Designing an antibody Fv against a lipoxygenase domain-containing protein

The target is a lipoxygenase domain-containing protein from fabids, possibly a single domain of it: MSDCDQFSCFRDEEFSRQTLAGLNPYSIELVTEWPLKSKLDPEIYGPPESLITTELVEKEIKGCMTVNEALEGKRIFILDYHDLYMPFVNKVREIEGTTLYGSRTLFFLTEDGTLRPVAIELTRPPVGDKPQWKQAFTPTWAVEAR

The starting Fv, with VH and VL each numbered sequentially: VH: QVQLKQSDAELVKPGASVKISCKASGYTSSNLYIHWVKQKPEQGLDWIGYIKVKSGKTKYNEKFKDKVTLTADKSSSTASMHLNSLTSEDSAVYFCKRYVENGEYWGQGTTLTVSS VL: DILMTQSHKFMSTSVGDRVSITCKASQDVMFEFAWYQQKPGRSPKVLIYSALSRATGVPDRFTGSGSGTDFTLTISNVQSEDLTDYFCQQDDRYPETFGVGTKLELK

Co-folded model of the target and the binder:
Amino acid sequence: MSDCDQFSCFRDEEFSRQTLAGLNPYSIELVTEWPLKSKLDPEIYGPPESLITTELVEKEIKGCMTVNEALEGKRIFILDYHDLYMPFVNKVREIEGTTLYGSRTLFFLTEDGTLRPVAIELTRPPVGDKPQWKQAFTPTWAVEAR
Amino acid sequence: QVQLKQSDAELVKPGASVKISCKASGYTSSNLYIHWVKQKPEQGLDWIGYIKVKSGKTKYNEKFKDKVTLTADKSSSTASMHLNSLTSEDSAVYFCKRYVENGEYWGQGTTLTVSS
Amino acid sequence: DILMTQSHKFMSTSVGDRVSITCKASQDVMFEFAWYQQKPGRSPKVLIYSALSRATGVPDRFTGSGSGTDFTLTISNVQSEDLTDYFCQQDDRYPETFGVGTKLELK
């Protein structure tokens, strides 16, 4: 708890820069429902559960507070394109060779009023015989992957 | 445990046809696709195509489209690859494979030798 | 067709070393990429699927990294049983295509 207000963003410059450069801040919303879950048909789109779990978030904010405390304090925000993009992911890759994923970007509002990115989740729905693929990317993951 | 069992090695004469089979055991999934791969020792791996066992839907690599016909028997969960007009260039090990939740399973391979 | 290029046909290493095998796709395949191990006379065994994910039963000394066009398989603490062939593969677009392989040999 004592480190909550002293939590500094790792200078993971690449993770933060790419997250912020791709954003439309107009669409960042307060999270009011937890856990994060797709409303799409799981028979078509695969498991609805997000990899951005309570455990993942609490690890990335160094255990400063629980997710429930953060939700009650209005400290968690999201850019959630998962359900919007998932129906088009397979079509886009067929037609133009462009890349599209279902995506979520979760943010934590720090005491100084900064929205800090906590996680990005990418999802590819099932395609042919390949099952749904999903991956979460965090500042901790980016350091360990290097 | 998931297994893909392939038919035994074949020694055949040029111009003949052959059938290589691949039986899936341990699952009754309706979403079973069997992919086929050719391997020559010094030339690497070539993807031949797939068949969806339940429906018989196929996809072929264009370079094998006139050589290979894929069929399936959904009651036995068996896919078969038919090669026609065999030449020495068809001598290879042929594998079947499938995608699964946390990886892939491959059959043991079937060696085809085309010799006069 | 997407060309998969493994720049080294052979790599020499010692037991206990860390080695990295690379593969380059001729176009962006996103995360639709796999690494395989193949021992003589055996079928390929998938090590890494979807570029980053370790397949069931694969030791954690095997790590996949990269996305798009540039991919790396890293083997930490090489064991004697790891001295064999490794292939990359893309499954983003049909036909699926494979690299020609890299043989990991004892130095």

Nothing here comes from a lab measurement, and every structure and effect is a computed prediction.

What does glycine in place of VL Met30 do? Predicted binding is stronger. The methionine, in CDR-L1, lies against target Thr99 and Tyr101, whereas glycine only grazes them, and nearby VL Glu32 gains a hydrogen bond to Tyr101. Removing the side chain may let the loop settle closer to the target. This mutant becomes the baseline.

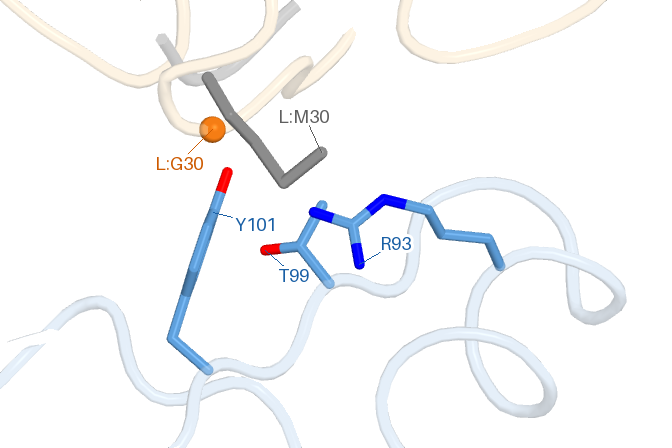
Glycine in place of VL Met30 near target Arg93, Thr99 and Tyr101, with the old side chain gray, the new one orange and target residues blue. Each close-up shows one of several predicted models, with close polar atoms joined by dashes; a bond that most other predictions lack is treated as absent in the text.

How does the baseline take tyrosine in place of VH His35, phenylalanine in place of VL Val29 and glutamine in place of VL Asp91? Predicted affinity is far lower. In the baseline, His35 hydrogen-bonds to target Asp129, Asp91 forms a salt bridge with target Lys130, and Val29 hardly meets the target. Added bulk or the lost charge could be responsible, but the mutant cannot be placed on the target reliably, so the cause stays open. The baseline stands.

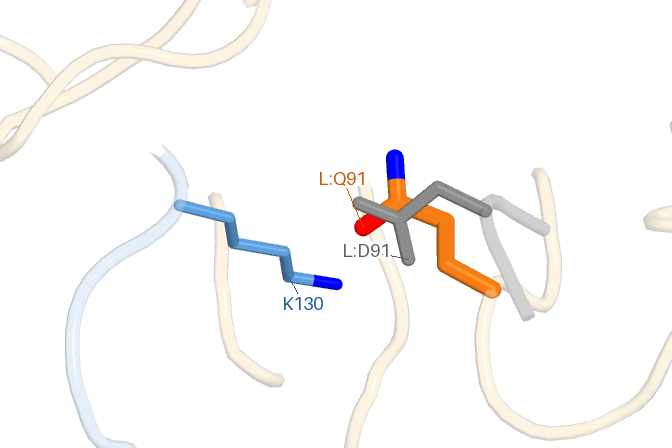
Glutamine in place of VL Asp91, with target Lys130.

What about glutamine in place of VL Asp28? The swap is predicted to be harmless but no real help. Aspartate just brushes target Thr99, and the longer, neutral glutamine rests against it. That extra contact seems to be worth little here, and the baseline keeps Asp28.

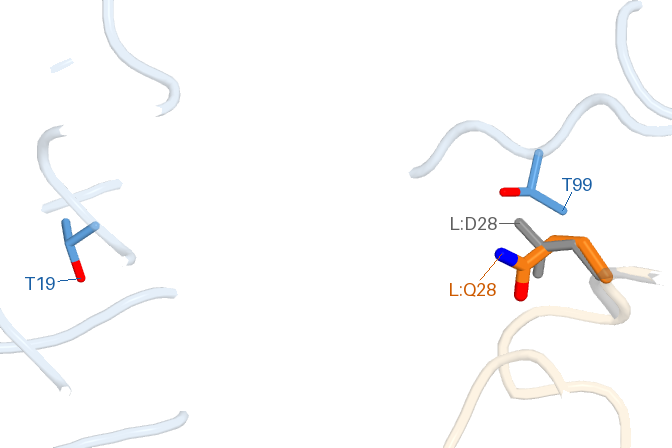
Glutamine in place of VL Asp28, with target Thr19 and Thr99.

What follows from leucine in place of VL Phe33, isoleucine in place of VL Leu52 and leucine in place of VL Asp92? Together they are predicted to be helpful. Position 33 has no lasting target contact either way. Ile52, in CDR-L2, stays on target Gln135 and Phe137 and trades Trp141 for Trp133. Leu92, in CDR-L3, gives up a salt bridge with target Arg93 and instead packs on that residue and Thr99, plausibly because an arginine's stem offers nonpolar surface.

Elsewhere, VL Gln27 gains a hydrogen bond to target Glu96 and VH Glu101 meets target Pro131, while VL Glu32 loses its salt bridge with target Lys130. No single swap can take the credit, and all three enter the baseline.

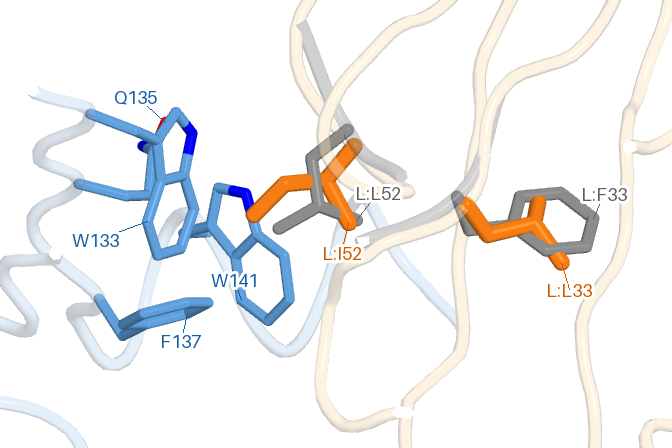
Isoleucine in place of VL Leu52 and leucine in place of VL Phe33, with target Trp133, Gln135, Phe137 and Trp141.

What happens with histidine in place of VH Tyr99, aspartate in place of VL Glu32 and valine in place of VL Tyr49? Predicted binding is weaker. His99 still lies on target Asp129 and Lys130. Asp32 keeps the salt bridges with target Arg93 and Arg124, but loses the packing on Arg93 and the hydrogen bond to target Tyr101. Val49, in the framework, loses a faint contact with target Trp133. Glutamate's reach may matter as well as its charge, though this mutant does not isolate it. None of the swaps is kept.

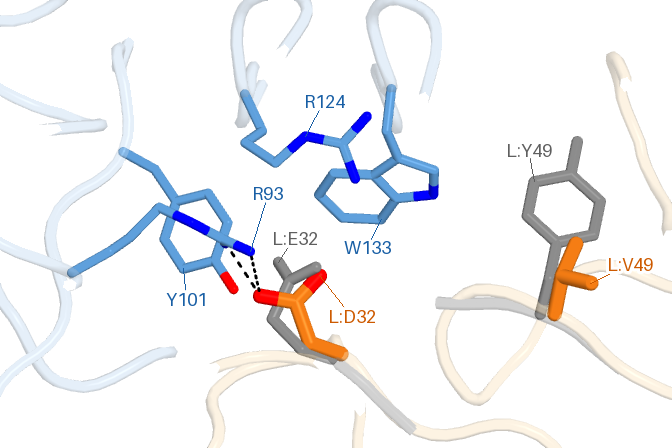
Aspartate in place of VL Glu32 and valine in place of VL Tyr49, with target Arg93, Tyr101, Arg124 and Trp133.

How does threonine in place of VH Tyr33 fare? It is predicted to be harmful. The tyrosine, in CDR-H1, covers target Gly128 and Asp129, while threonine reaches only Asp129, and VH Glu101 also loses touch with target Pro131. A broad ring probably suits the exposed backbone around a glycine better than a short branched side chain does. Tyr33 stays.

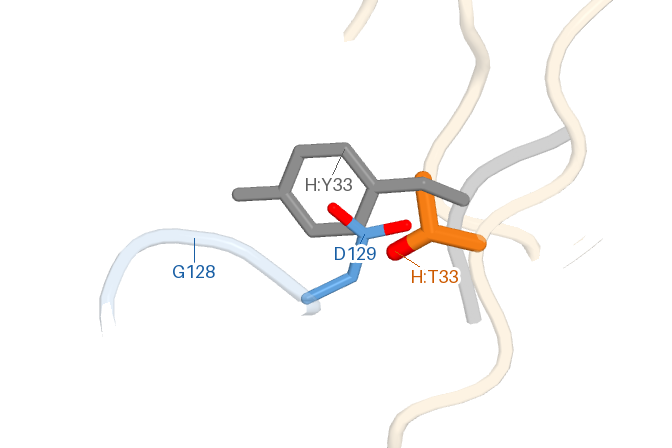
Threonine in place of VH Tyr33, with target Gly128 and Asp129.

What comes of glutamine in place of VL Asp28, now joined by isoleucine in place of VL Val29 and glycine in place of VL Ser50? Predicted affinity is higher. This time Gln28 hydrogen-bonds to target Thr99. Ile29, like valine, only skims the target, and Gly50 has less contact with target Trp133 than serine does. VL Ser53 gains a hydrogen bond to target Gln135 and VL Arg93 gains one to the backbone of target Glu94, although VL Asp91 loses its salt bridge with target Lys130.

Since Gln28 alone made no difference on an earlier baseline, the gain probably depends on the other swaps or on the combination. All three are carried forward.

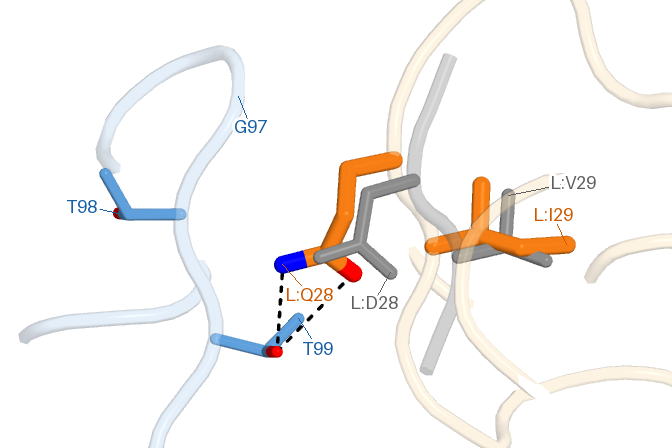
Glutamine in place of VL Asp28 and isoleucine in place of VL Val29, with target Gly97, Thr98 and Thr99.

What is the effect of threonine in place of VL Gly30? Predicted binding weakens. Threonine packs on target Thr99 and Tyr101 and hydrogen-bonds to the latter, and the salt bridge from VL Asp91 to target Lys130 returns. However, VL Gln27, Gln28 and Glu32 lose their hydrogen bonds to target Glu96, Thr99 and Tyr101, respectively. With both methionine and threonine trailing glycine, a side chain here seems to disturb its neighbors' fit. Gly30 remains.

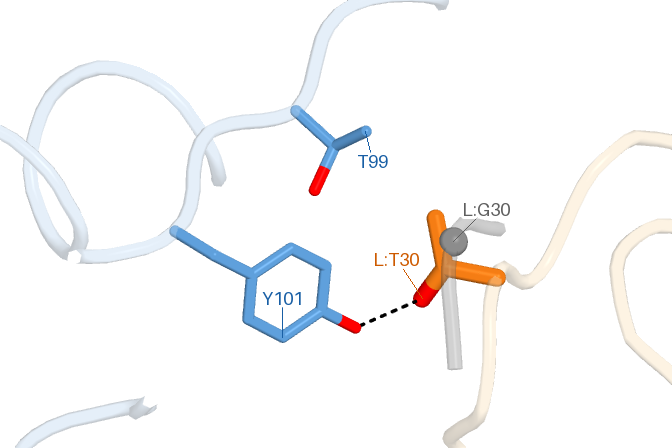
Threonine in place of VL Gly30, with target Thr99 and Tyr101.

Where do alanine in place of VH Tyr99, histidine in place of VL Gln28 and tryptophan in place of VL Gly50 lead? The set is predicted to be harmful. Ala99 still touches target Asp129 and Lys130, but His28 lacks the hydrogen bond to target Thr99. Trp50 spreads over target Tyr101 and the strands around Leu122 and Trp133, while VL Phe31, Ile52 and Ser53 all lose contacts with Trp133. The large ring may be displacing its neighbors, though the other swaps could share the blame. The baseline is unchanged.

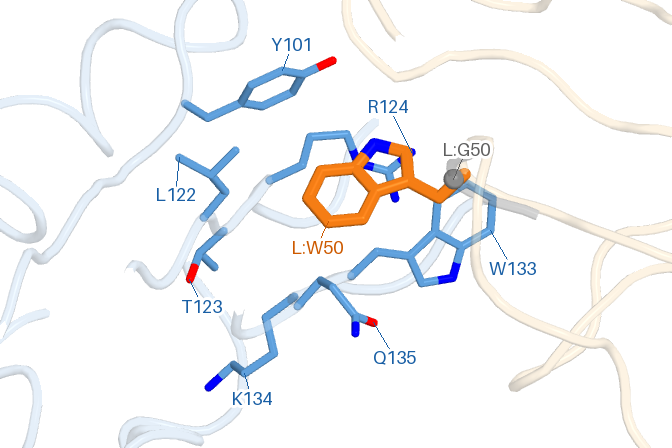
Tryptophan in place of VL Gly50, with target Tyr101, Leu122, Thr123, Arg124, Trp133, Lys134 and Gln135.

What does threonine in place of VL Ser53 change? Predicted affinity is about the same. Both residues hydrogen-bond to target Trp133 and Gln135, which suggests that the shared hydroxyl does the work and the extra methyl is simply tolerated. The baseline keeps serine.

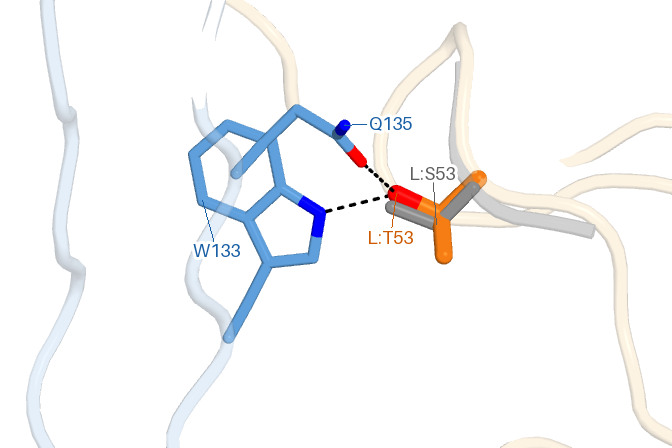
Threonine in place of VL Ser53, with target Trp133 and Gln135.

How do isoleucine in place of VL Phe31, tyrosine in place of VL Ile52 and isoleucine in place of VL Leu92 work out? Predicted affinity is lower. Ile31 holds on to target Tyr101 and Trp133 but misses Leu122 and Phe137. Tyr52 shifts from target Trp133 to Trp141. Ile92 still packs on target Arg93, but loses the backbone hydrogen bond to it and the contact with Thr99. Thinner cover of the target's nonpolar patch is one plausible cause, and the mutant is set aside.

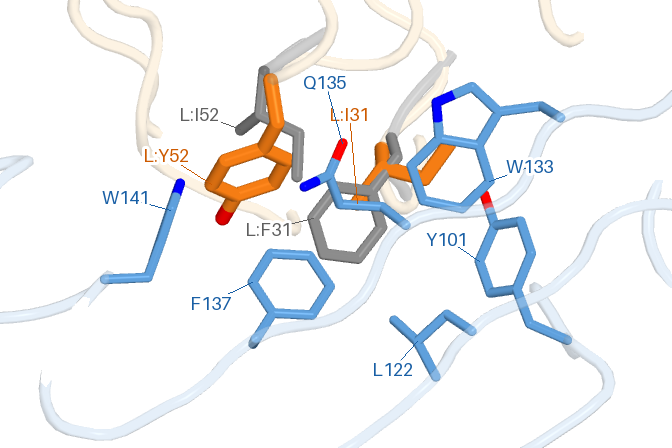
Isoleucine in place of VL Phe31 and tyrosine in place of VL Ile52, with target Tyr101, Leu122, Trp133, Gln135, Phe137 and Trp141.

And methionine in place of VH His35, with tryptophan in place of VL Phe31 and isoleucine in place of VL Leu92? These are predicted to be harmful. Met35 loses the hydrogen bond to target Asp129, while Trp31 keeps all of phenylalanine's partners. Ile92 sheds the same contacts as before, and VL Gln28 loses its hydrogen bond to target Thr99. The contacts point more to positions 35 and 92 than to 31, without settling the matter. The baseline holds.

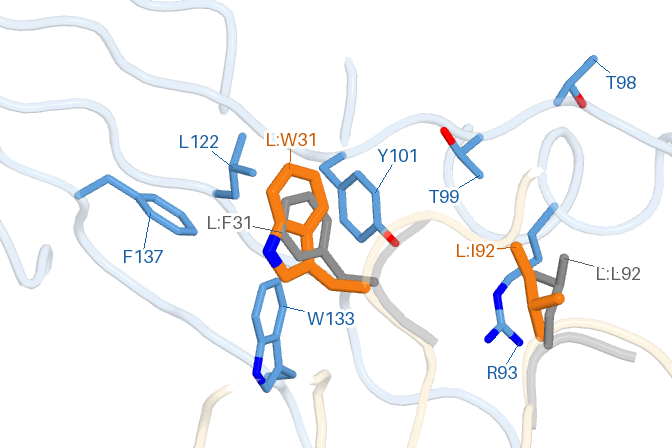
Tryptophan in place of VL Phe31 and isoleucine in place of VL Leu92, with target Arg93, Thr98, Thr99, Tyr101, Leu122, Trp133 and Phe137.

What results from alanine in place of VL Phe31, methionine in place of VL Tyr49 and serine in place of VL Gly50? Predicted binding is much weaker. Ala31 keeps the backbone hydrogen bond to target Tyr101 but none of the ring's packing on Tyr101, Leu122, Trp133 and Phe137. Met49 lets go of target Trp133, while Ser50 rests on it. Stripping two aromatic rings from this largely aromatic surface probably explains much of the drop. These swaps are discarded.

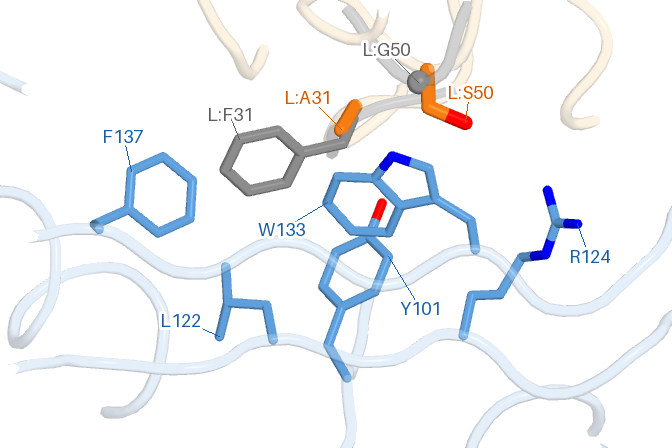
Alanine in place of VL Phe31 and serine in place of VL Gly50, with target Tyr101, Leu122, Arg124, Trp133 and Phe137.

What do asparagine in place of VL Glu32, phenylalanine in place of VL Ser53 and isoleucine in place of VL Arg93 bring? Predicted affinity falls sharply. In the baseline, Glu32 pairs with target Arg93 and Arg124, Ser53 hydrogen-bonds to target Trp133 and Gln135, and VL Arg93 hydrogen-bonds to the backbone of target Arg93, Glu94 and Ile95. The swaps remove the charge or polar groups likely to support these links, but with no dependable model of the complex, the new contacts are unknown. The baseline is retained.

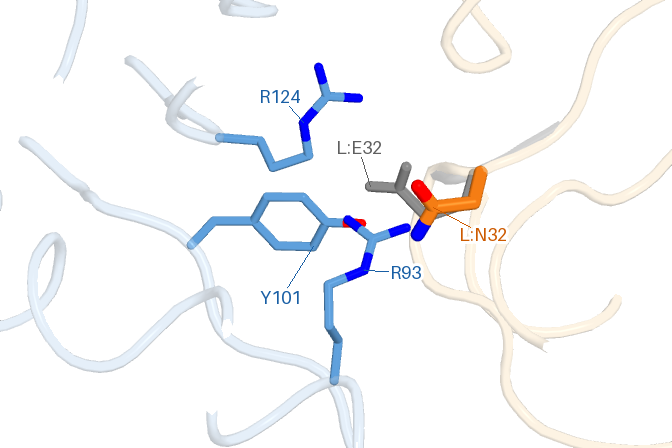
Asparagine in place of VL Glu32, with the mutant laid onto the baseline's pose beside target Arg93, Tyr101 and Arg124.

That baseline is the best design overall, with a confidently modelled interface and far stronger predicted binding than the start. Its swaps are all in VL: Gln28, Ile29, Gly30, Leu33, Gly50, Ile52 and Leu92.

Its sequence is: VH: QVQLKQSDAELVKPGASVKISCKASGYTSSNLYIHWVKQKPEQGLDWIGYIKVKSGKTKYNEKFKDKVTLTADKSSSTASMHLNSLTSEDSAVYFCKRYVENGEYWGQGTTLTVSS VL: DILMTQSHKFMSTSVGDRVSITCKASQQIGFELAWYQQKPGRSPKVLIYGAISRATGVPDRFTGSGSGTDFTLTISNVQSEDLTDYFCQQDLRYPETFGVGTKLELK

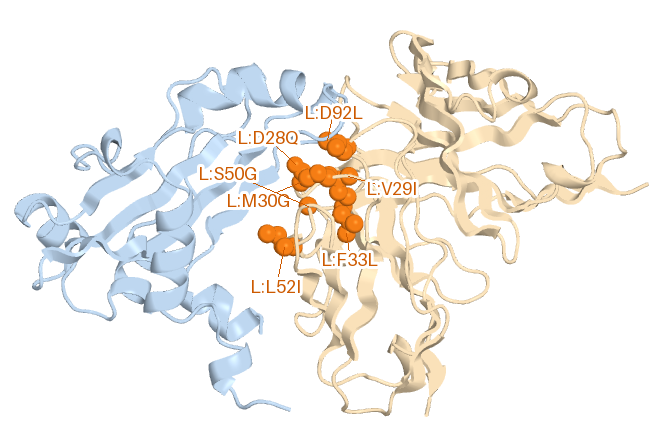
The whole final complex, with the target pale blue, the binder pale orange and side chains that differ from the start as orange spheres.

So what does this target want from a binder? The predictions favor an aromatic ring at VL 31 over target Tyr101, Leu122, Trp133 and Phe137, supported by VL Tyr49 and Ile52. They favor glutamate at VL 32 between target Arg93 and Arg124, and leucine at VL 92 against target Arg93 and Thr99. Around these, hydrogen bonds come from glutamines at VL 27 and 28, serine or threonine at VL 53, and arginine at VL 93. The target loop from Gly128 to Lys130 is met by VH Tyr33, His35 and Tyr99, along with VL Asp91 and Glu96.

Single swaps give the clearest guidance: keep glycine at VL 30 and tyrosine at VH 33. Less certainly, since the swaps came in groups, the predictions argue against bulk at VL 50, a small side chain at VL 31, isoleucine at VL 92, and shortening or neutralizing VL Glu32. Throughout, they favor side chains that preserve their neighbors' contacts over those that merely touch more of the target.